Reading an interface edit by edit: a heavy and light chain pair against a YybH family protein

Target, a YybH family protein from Actinomycetes: MLDTVYEPEAVFVRRDGVRVSGAERRAANAGILALGRPIEVTPRQVHVAGDLALLIVDWSIEGHLAATATDVAKRGEDGLWRYVIDNPFGIDAP

Starting binder, heavy then light chain, each numbered sequentially: VH: QVQLLESGGKLVKPGGSLRLSCAASGFTFSNSYMIWIRQAPGKGLEWISYISSSGKTKIYADSLMGRFTISRDNAKNSLYLQMNSLRTEDTAVYYCARRGEIRINSPGENDDSFHWGQGTLVTVSS VL: DIVMTQSPLSLPVTPGEPASISCRSSQSLDDPLGVMFVEWYLQKPGQSPQLLIYLASNRASGVPDRFSGSGSGTDFTLKISRVEAEDAGVYYCMQALGYPLTFGGGTKVEIK

Predicted structure:
Amino acid sequence: MLDTVYEPEAVFVRRDGVRVSGAERRAANAGILALGRPIEVTPRQVHVAGDLALLIVDWSIEGHLAATATDVAKRGEDGLWRYVIDNPFGIDAP
Amino acid sequence: QVQLLESGGKLVKPGGSLRLSCAASGFTFSNSYMIWIRQAPGKGLEWISYISSSGKTKIYADSLMGRFTISRDNAKNSLYLQMNSLRTEDTAVYYCARRGEIRINSPGENDDSFHWGQGTLVTVSS
Amino acid sequence: DIVMTQSPLSLPVTPGEPASISCRSSQSLDDPLGVMFVEWYLQKPGQSPQLLIYLASNRASGVPDRFSGSGSGTDFTLKISRVEAEDAGVYYCMQALGYPLTFGGGTKVEIK
Repeated sequence: MLDTVYEPEAVFVRRDGVRVSGAERRAANAGILALGRPIEVTPRQVHVAGDLALLIVDWSIEGHLAATATDVAKRGEDGLWRYVIDNPFGIDAP
Repeated sequence: QVQLLESGGKLVKPGGSLRLSCAASGFTFSNSYMIWIRQAPGKGLEWISYISSSGKTKIYADSLMGRFTISRDNAKNSLYLQMNSLRTEDTAVYYCARRGEIRINSPGENDDSFHWGQGTLVTVSS
Repeated sequence: DIVMTQSPLSLPVTPGEPASISCRSSQSLDDPLGVMFVEWYLQKPGQSPQLLIYLASNRASGVPDRFSGSGSGTDFTLKISRVEAEDAGVYYCMQALGYPLTFGGGTKVEIK
């Protein structure tokens, strides 16, 4: 499910500054889902330039953690938008 | 101002039952995750139960051996702990506490998410 | 269950001197987001516990900057750079990575 919204080479930025992609990103996403808590995502701003979008997104994991992400998405040739950078802690990332 | 006020603590004989209440104000109770924590006299802190904001998810410490039930009434802004088959080792001050999400981008908002009540004493003795 | 081992048990301190409290977890407290879910609480005499530090190193609002937290993995430390009389009480570490939430055994800080 989460992997269907990501480009294969998408980068996920951990709070500790480690940037992961591929199998490591999928493992990190799976770990978040394994918490078994509802996740809410609310776009605050969307800025589009051609096939690129900058997203400012409020998110929360129920009873655990909440932050504002700064994400980048790309529109593919199929017309679908997929994340290429998932930066969940936004300006508070290292 | 966040306030949590426990009530219902009293002296109970072993094997008895008791219901504790926690009245909440100063925040949106129906959006908050709540926990019970206890502290035996002169001892440390022990988490005993958690309930999600909707009340659908409940988690208990194994040490309770199924004897306690957490519940909430969001219309009354109230949290409850039903305590059955009480034992002398259940003697403690019982705290209710709010446990919210840690907000990375708004650190000043986090102190309201970790509020404890003043506690209510349960004594289990013959 | 994640066991939190806290030391020392008792810590008498002269006002103005530093204090340091150690907490060790039985397993790593890293999570998939790279966040350390460790909290420090102070319970003053006759009061309920109050939050000092969350995410291992973040001070709660209103907590003086003489309090600092550090650590990673399994080893965590709370430091008080200059202890004041109001800092007396029992300090607890707690892991919040998963349930059951578990506390250290406490460190009683006494002002001499």

Every structure and every ranking described here comes from computation, and no experiment has checked any of them.

Step 1. The heavy edits I102D and N105I, both in CDR-H3, are made together with light F37L in CDR-L1. Can this surface accept an acid for a hydrophobic residue and a hydrophobic residue for a polar one?
Result: The trio ranks far worse than the parent sequence, which stays in place. In the parent, heavy I102 packs against target L65 and pairs backbone to backbone with target H64 and A66. The heavy N105 side chain hydrogen-bonds to target D92 and to the backbones of T68 and F89, while light F37 rests on target H64 and L65. The model cannot settle on a reliable pose for the edited binder, so its new contacts are unreadable. Isoleucine cannot replace the side-chain hydrogen bonds of N105, which may contribute, but the three edits are not separated.

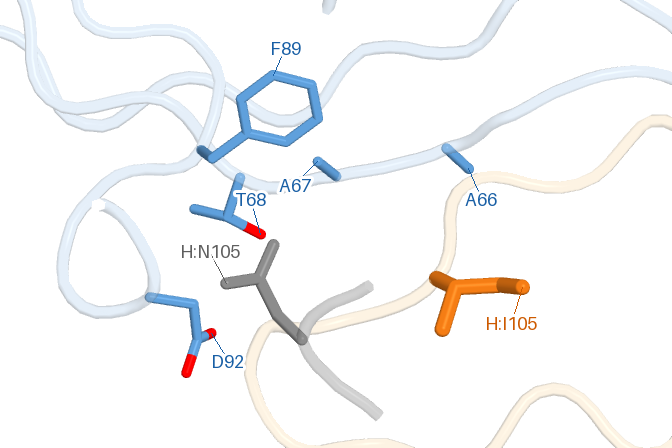
Heavy N105I laid onto the earlier design's pose, with the old side chain gray, the new one orange and target residues A66, A67, T68, F89 and D92 blue. Dashes in these pictures mark polar contacts in a single prediction; some don't hold up in repeat predictions, and the text doesn't count them.

Step 2. Heavy E101D, in CDR-H3, keeps the acid but shortens its side chain. Does the charge matter more than the reach?
Result: The calculation disfavors the edit, and the parent sequence is kept. Heavy E101 packs along target E62, G63, H64 and L65, and its side chain hydrogen-bonds to the backbone of G63. With D101 the pose is no longer trustworthy, so the contacts cannot show what is lost. The result says only that keeping the charge is not enough.

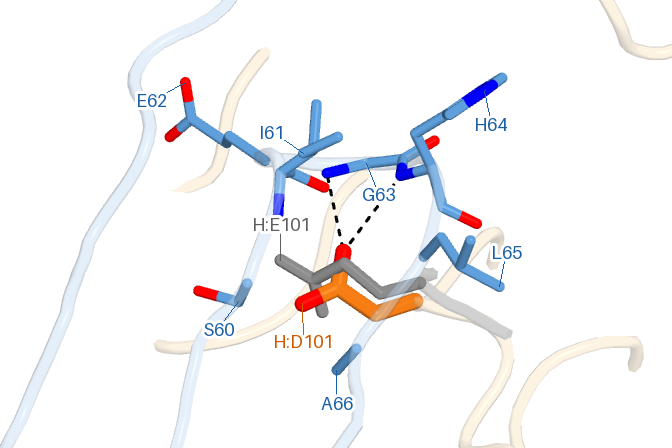
Heavy E101D beside target residues S60, I61, E62, G63, H64, L65 and A66.

Step 3. Heavy I102F and I104V in CDR-H3 join light F37L in CDR-L1. All three swap one hydrophobic side chain for another. Is shape critical here?
Result: The combination ranks level with the parent sequence and is not carried forward. Heavy F102 keeps the backbone pairing with target H64 and A66 but loses the packing on L65. Heavy V104 keeps its backbone bond to A66 and its packing on A67 and F89, giving up L65 and touching D92. Light L37 holds on to target H64 only, while heavy R103 newly packs on A66. Preserved hydrophobic character probably helps to keep the balance.

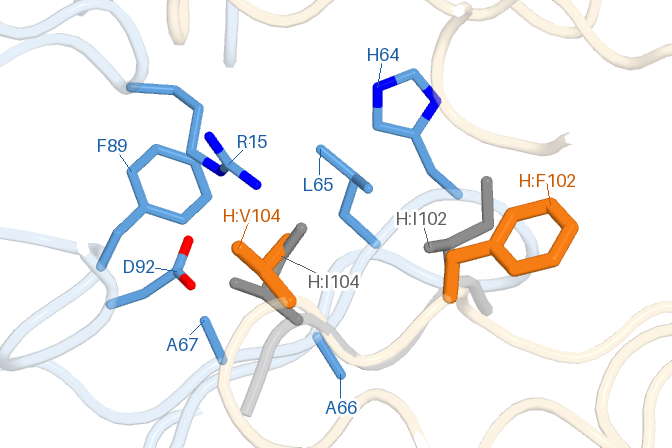
Heavy I104V and I102F with target residues R15, H64, L65, A66, A67, F89 and D92.

Step 4. Light L97S, in CDR-L3, replaces a greasy side chain with a small polar one. Is the leucine doing any work?
Result: Almost nothing changes in the ranking, and the parent sequence stays. Light L97 only grazes target H64, and S97 has no lasting contact with the target at all. With so little contact to lose, a neutral outcome is unsurprising.

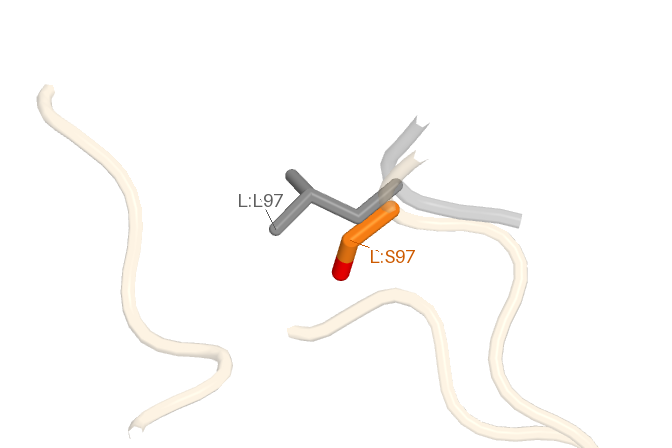
Light L97S, where no target residue is close enough to be drawn.

Step 5. Light Y99Q, also in CDR-L3, trades an aromatic ring for a smaller, polar amide. Would the interface miss the ring?
Result: The edit ranks better, so Q99 is carried forward in the new parent sequence. Both the old tyrosine and the new glutamine merely brush target R37, so direct contact does not explain the gain. Elsewhere, the backbone of heavy S53 now hydrogen-bonds to target E62, and heavy E101 packs on A66 instead of G63. Whether these shifts cause the improvement is uncertain.

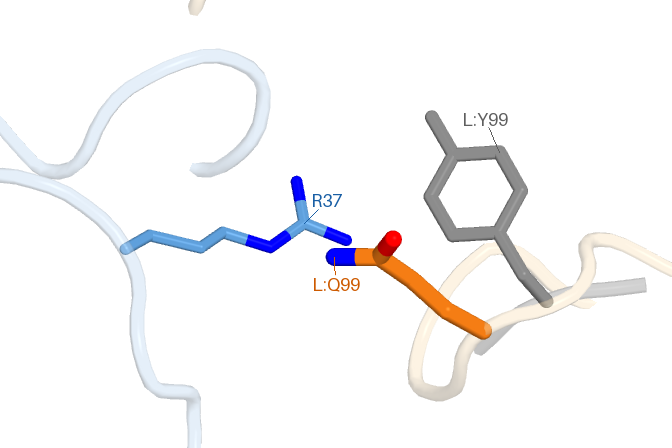
Light Y99Q beside target residue R37.

Step 6. Heavy I104T in CDR-H3 is combined with light D30K and V35I in CDR-L1. One edit adds polarity, one reverses a charge and one lengthens a hydrophobic side chain. Do they add up to a gain?
Result: They rank about the same as the parent sequence, which remains. Heavy I104 packs on target R15, L65, A67 and F89 and bonds through its backbone to A66; T104 keeps only the F89 packing. Light D30 forms a salt bridge with target R14, whereas K30 puts like charge near it. Light I35 retains V35's packing on R15 and F89 and adds L65. Heavy N105 loses its packing on A67 and its bond to the T68 backbone, while light D31 gains H64 and heavy R103 gains A66. Gains may offset losses, but the contacts do not settle it.

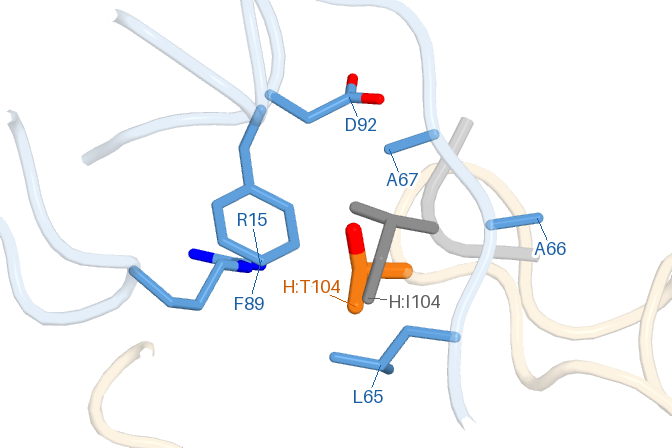
Heavy I104T with target residues R15, L65, A66, A67, F89 and D92.

Step 7. Heavy S52G in CDR-H2, heavy G100A in CDR-H3 and light F37L in CDR-L1 are tried together. What do three modest changes in size do?
Result: The ranking barely moves, and none of the edits is kept. Heavy G52 skims target E62 just as S52 does. Heavy G100 lightly touches G63 and H64, and A100 has no steady contact. Light L37 still packs on target H64 and L65, as F37 does, which suggests that a ring is not essential for that packing. Heavy E101 also gains packing on G63 and H64, and heavy R103 on A66.

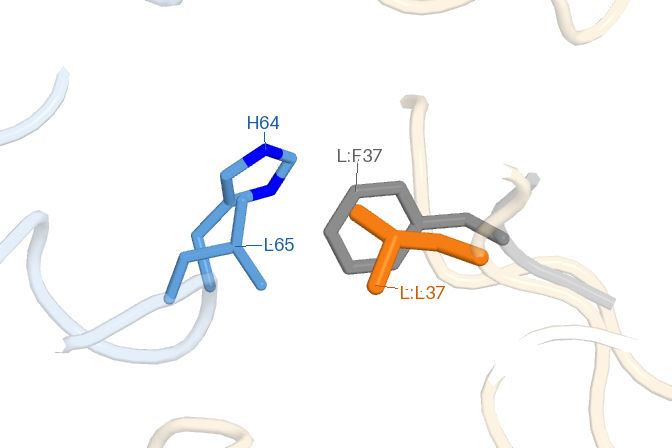
Light F37L beside target residues H64 and L65.

Step 8. Heavy N105K in CDR-H3 is paired with light P32S and V35W in CDR-L1. Could a positive charge near the acidic target residue D92 pay off, alongside a smaller residue and a much larger one?
Result: The set is strongly disfavored by the calculation, and the parent sequence stays. Heavy N105 packs on target A67 and D92 and hydrogen-bonds through its side chain to D92 and the T68 backbone. Light P32 packs on A28 and G31, and light V35 on R15 and F89. No dependable pose emerges after the edits. Opposite charge near D92 evidently does not rescue the set, but which edit does the damage is unknown.

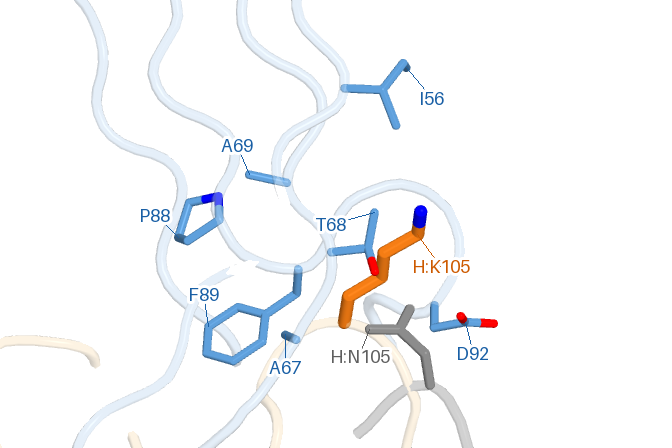
Heavy N105K laid onto the earlier design's pose, with target residues I56, A67, T68, A69, P88, F89 and D92.

Step 9. Light G34L, in CDR-L1, puts a bulky hydrophobic side chain where there was none. Is there room to fill?
Result: This edit ranks worse and is dropped. Glycine lies lightly against target R14, R15 and D16; L34 packs on R14 and D16. Light V35 also gains L65, but heavy I102 loses its packing on L65, heavy N105 loses A67, and light L33 loses its backbone pairing with R15. The added bulk probably disturbs neighbors that matter more than the new contact.

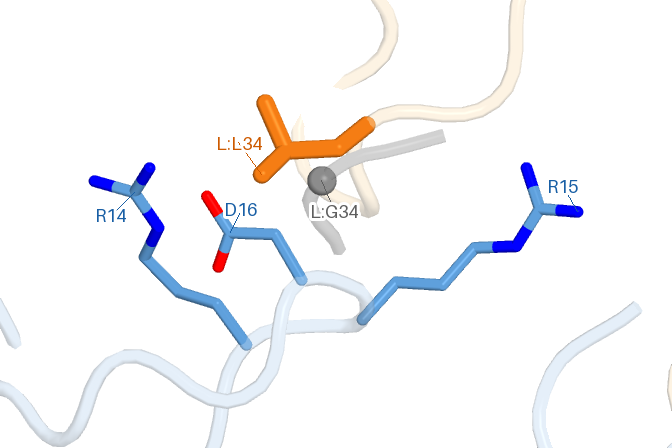
Light G34L with target residues R14, R15 and D16.

Step 10. Heavy E101S, in CDR-H3, removes the acid and leaves a short polar side chain. Can a hydroxyl stand in for a carboxylate?
Result: The edit ranks on a par with the parent sequence, which is retained. Heavy E101 packs on target E62, L65 and A66 and bonds to the backbone of G63. The S101 side chain keeps that G63 bond, adds one to the backbone of I61 and still packs on L65. Retained polar bonding plausibly makes up for the lost packing. Since E101D ranks worse in Step 2, against an earlier parent, side-chain length alone does not explain this position.

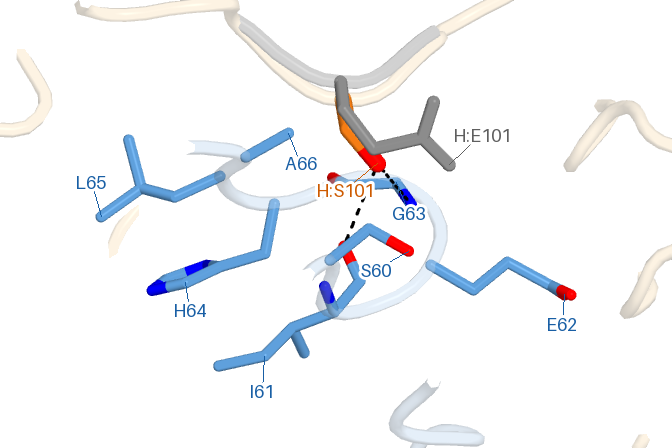
Heavy E101S with target residues S60, I61, E62, G63, H64, L65 and A66.

Step 11. Heavy S53V, in CDR-H2, swaps a hydroxyl for a hydrophobic branch. Does the polar group earn its place?
Result: The calculation sees no real difference, and S53 stays. Serine bonds to target E62 through both its backbone and its side chain. V53 keeps the backbone bond and packs on E62 instead of making the side-chain bond. The surviving backbone bond may be why the swap is tolerated.

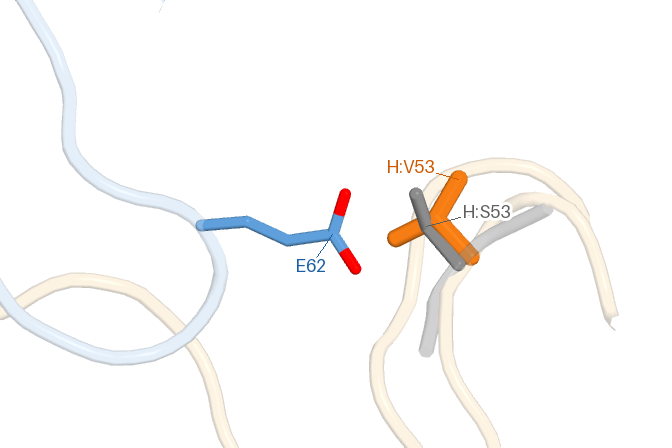
Heavy S53V beside target residue E62.

Step 12. Heavy I104K, in CDR-H3, replaces a hydrophobic side chain with a long, positively charged one. How does this part of the target receive it?
Result: The lysine ranks worse, so I104 remains. Isoleucine packs on target R15, L65, A67 and F89 and has a backbone bond to A66. K104 packs only on R15, whose charge it shares. Heavy N105 also loses its A67 packing and its bond to the T68 backbone, although heavy R103 gains A66 and light L33 gains P88. Like charges near each other, in place of hydrophobic packing, are a reasonable explanation.

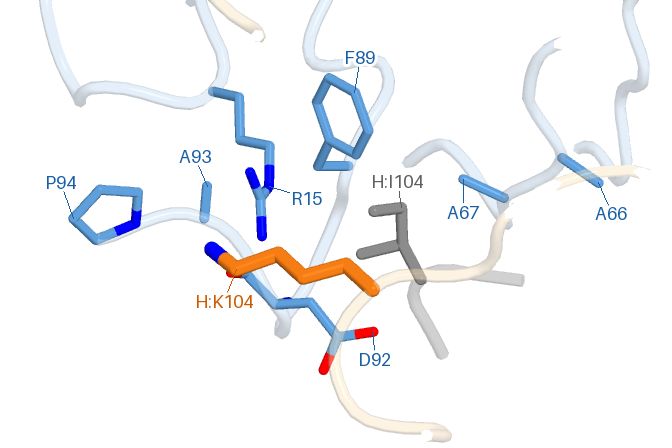
Heavy I104K with target residues R15, A66, A67, F89, D92, A93 and P94.

Step 13. Light D30L, in CDR-L1, exchanges an acid for a hydrophobic side chain beside target R14. Is a salt bridge worth more than leucine?
Result: The edit ranks far better, and L30 joins Q99 in the new parent sequence. D30 forms a salt bridge with target R14, yet L30 only brushes R14 and D16. Light D31 gains packing on H64 and light V35 on L65, while heavy I102 loses L65. These contacts do not account for so large a gain. An uncharged side chain may simply suit this spot better, which would also fit the lack of benefit from the set containing K30.

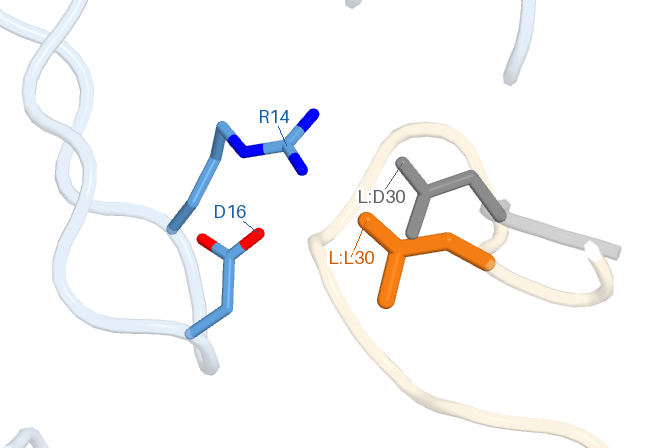
Light D30L beside target residues R14 and D16.

Step 14. Heavy G100S, in CDR-H3, adds a small polar side chain to a glycine. Does it find a partner?
Result: It ranks neither clearly above nor below the parent sequence, which stays. G100 touches target G63 and H64 lightly, and S100 touches only G63. Nearby, heavy E101 gains packing on H64 and loses it on E62. The edited residue has little contact either way, in keeping with the small effect.

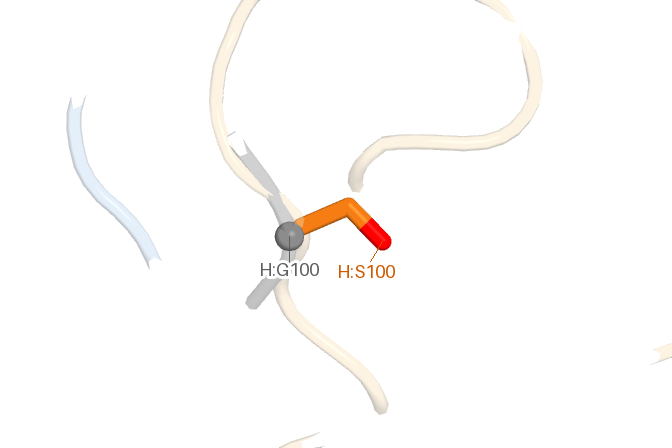
Heavy G100S, where no target residue is close enough to be drawn.

Step 15. Light G34P, in CDR-L1, replaces the most flexible residue with the most rigid. Can the loop take it?
Result: The proline ranks far worse, and G34 is kept. Glycine pairs backbone to backbone with target D16; P34 packs on R14 and D16 without that pairing. Light L33 loses W59 and light V35 loses F89, although heavy I102 regains L65. As with G34L, added bulk brings packing but no predicted benefit, which suggests that this site favors having no side chain.

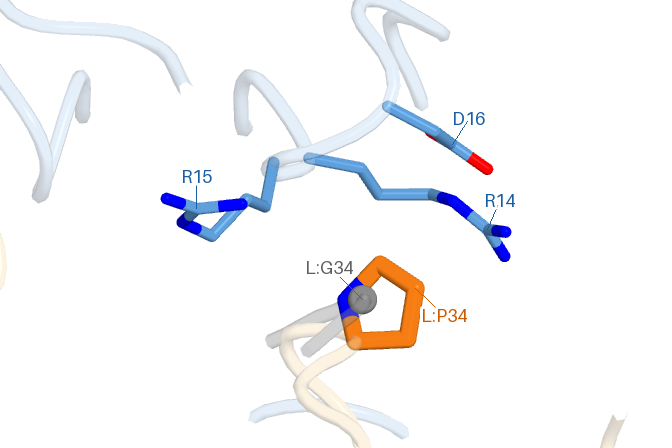
Light G34P with target residues R14, R15 and D16.

Step 16. Heavy S53E, in CDR-H2, brings a negative charge toward the acidic target residue E62. Is repulsion enough to spoil the fit?
Result: The ranking is essentially unchanged, and S53 stays in the parent sequence. The backbone bond to target E62 survives, and E53 packs on E62 despite the like charge, but the serine side-chain bond is gone. As with S53V, the persistent backbone bond may cushion the change.

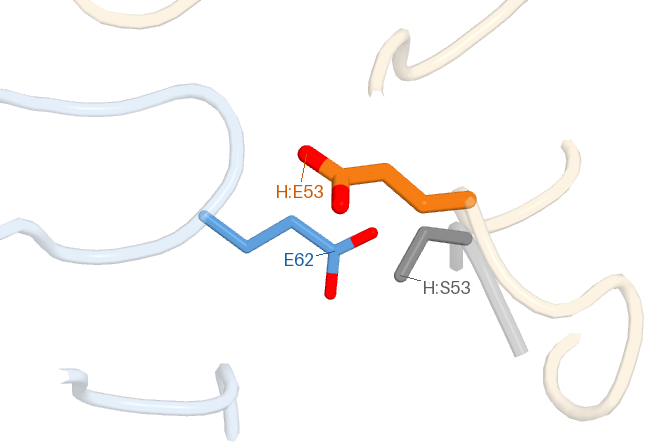
Heavy S53E beside target residue E62.

Step 17. Heavy N105I in CDR-H3 comes with light V35I in CDR-L1 and light Q99Y in CDR-L3, the last restoring the original tyrosine. Does the improved parent sequence make room for them?
Result: The group ranks far worse, and nothing is carried forward. Heavy N105 packs on target A67 and bonds through its side chain to D92 and the backbones of T68 and F89. Light V35 packs on R15, L65 and F89, and light Q99 grazes R37. The edited complex has no reliable pose. Loss of N105's polar bonds is again a plausible factor, but the edits arrive together.

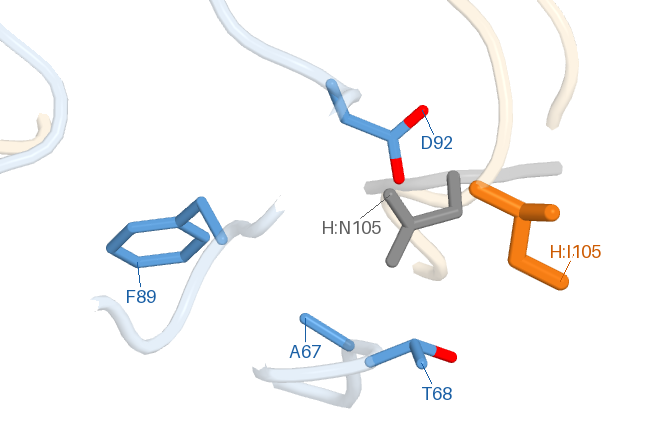
Heavy N105I with target residues A67, T68, F89 and D92.

Step 18. Heavy I102F in CDR-H3 is joined by light F37Q in CDR-L1 and light L101Y in CDR-L3. Can a ring on one chain and new polar groups on the other work together?
Result: The trio ranks better, and all three edits are carried forward. Heavy F102 keeps I102's backbone pairing with target H64 and A66. Light Q37 gives up F37's packing on L65 but stays packed on H64 and adds a hydrogen bond to it. Light L101 has no steady contact, whereas Y101 hydrogen-bonds to R37. Heavy R99 also gains packing on G63 and a bond to its backbone, and heavy N105 packs on D92. The new polar bonds may help, but no single edit can claim the gain.

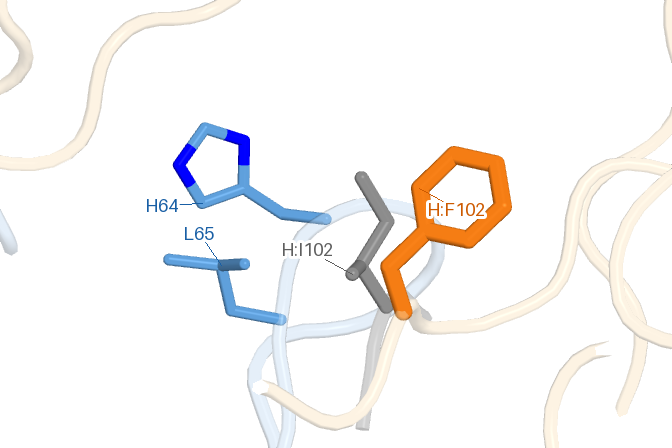
Heavy I102F beside target residues H64 and L65.

The overall best design is therefore the parent sequence after Step 18, carrying heavy I102F and light D30L, F37Q, Y99Q and L101Y. It ranks far better than the starting binder, and its predicted interface is confident.

Best design, heavy then light chain: VH: QVQLLESGGKLVKPGGSLRLSCAASGFTFSNSYMIWIRQAPGKGLEWISYISSSGKTKIYADSLMGRFTISRDNAKNSLYLQMNSLRTEDTAVYYCARRGEFRINSPGENDDSFHWGQGTLVTVSS VL: DIVMTQSPLSLPVTPGEPASISCRSSQSLLDPLGVMQVEWYLQKPGQSPQLLIYLASNRASGVPDRFSGSGSGTDFTLKISRVEAEDAGVYYCMQALGQPYTFGGGTKVEIK

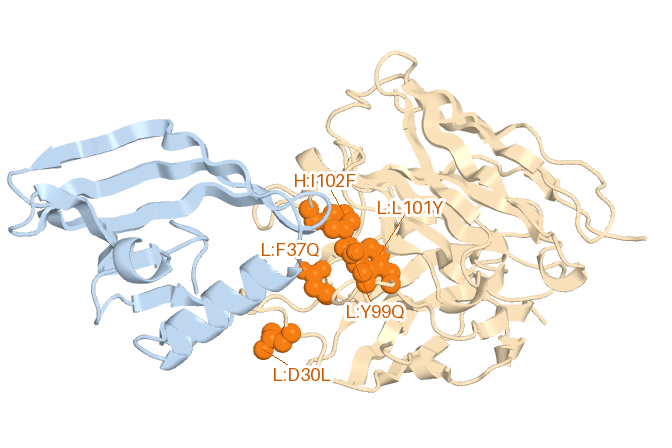
The whole final complex, with the target pale blue, the binder pale orange and the side chains that differ from the start shown as orange spheres.

What this target wants from a binder, as far as the predictions go, is a hydrophobic core with well-placed polar bonds around it. In the heavy chain, they favor keeping N105, whose side chain bonds to target D92; every set that replaces it ranks far worse, though it is never tested alone. Position 102 accepts isoleucine or phenylalanine while its backbone pairs with target H64 and A66; aspartate appears only in a failed set. Position 104 favors an uncharged side chain, ideally hydrophobic: lysine ranks worse near target R15, while valine and threonine are tolerated within sets. At 101, glutamate and serine hold up but aspartate does not, and position 53 is permissive.

In the light chain, L33 packs into target F12, I32, W59, P88 and F89 and is never edited, so its importance is inferred from contacts alone. The predictions favor glycine at 34, leucine over aspartate at 30 and glutamine over tyrosine at 99. Glutamine at 37 and tyrosine at 101 look promising for their bonds to target H64 and R37, but they are tested only together, alongside heavy F102. The clearest things to avoid are bulk at light 34 and a positive charge at heavy 104.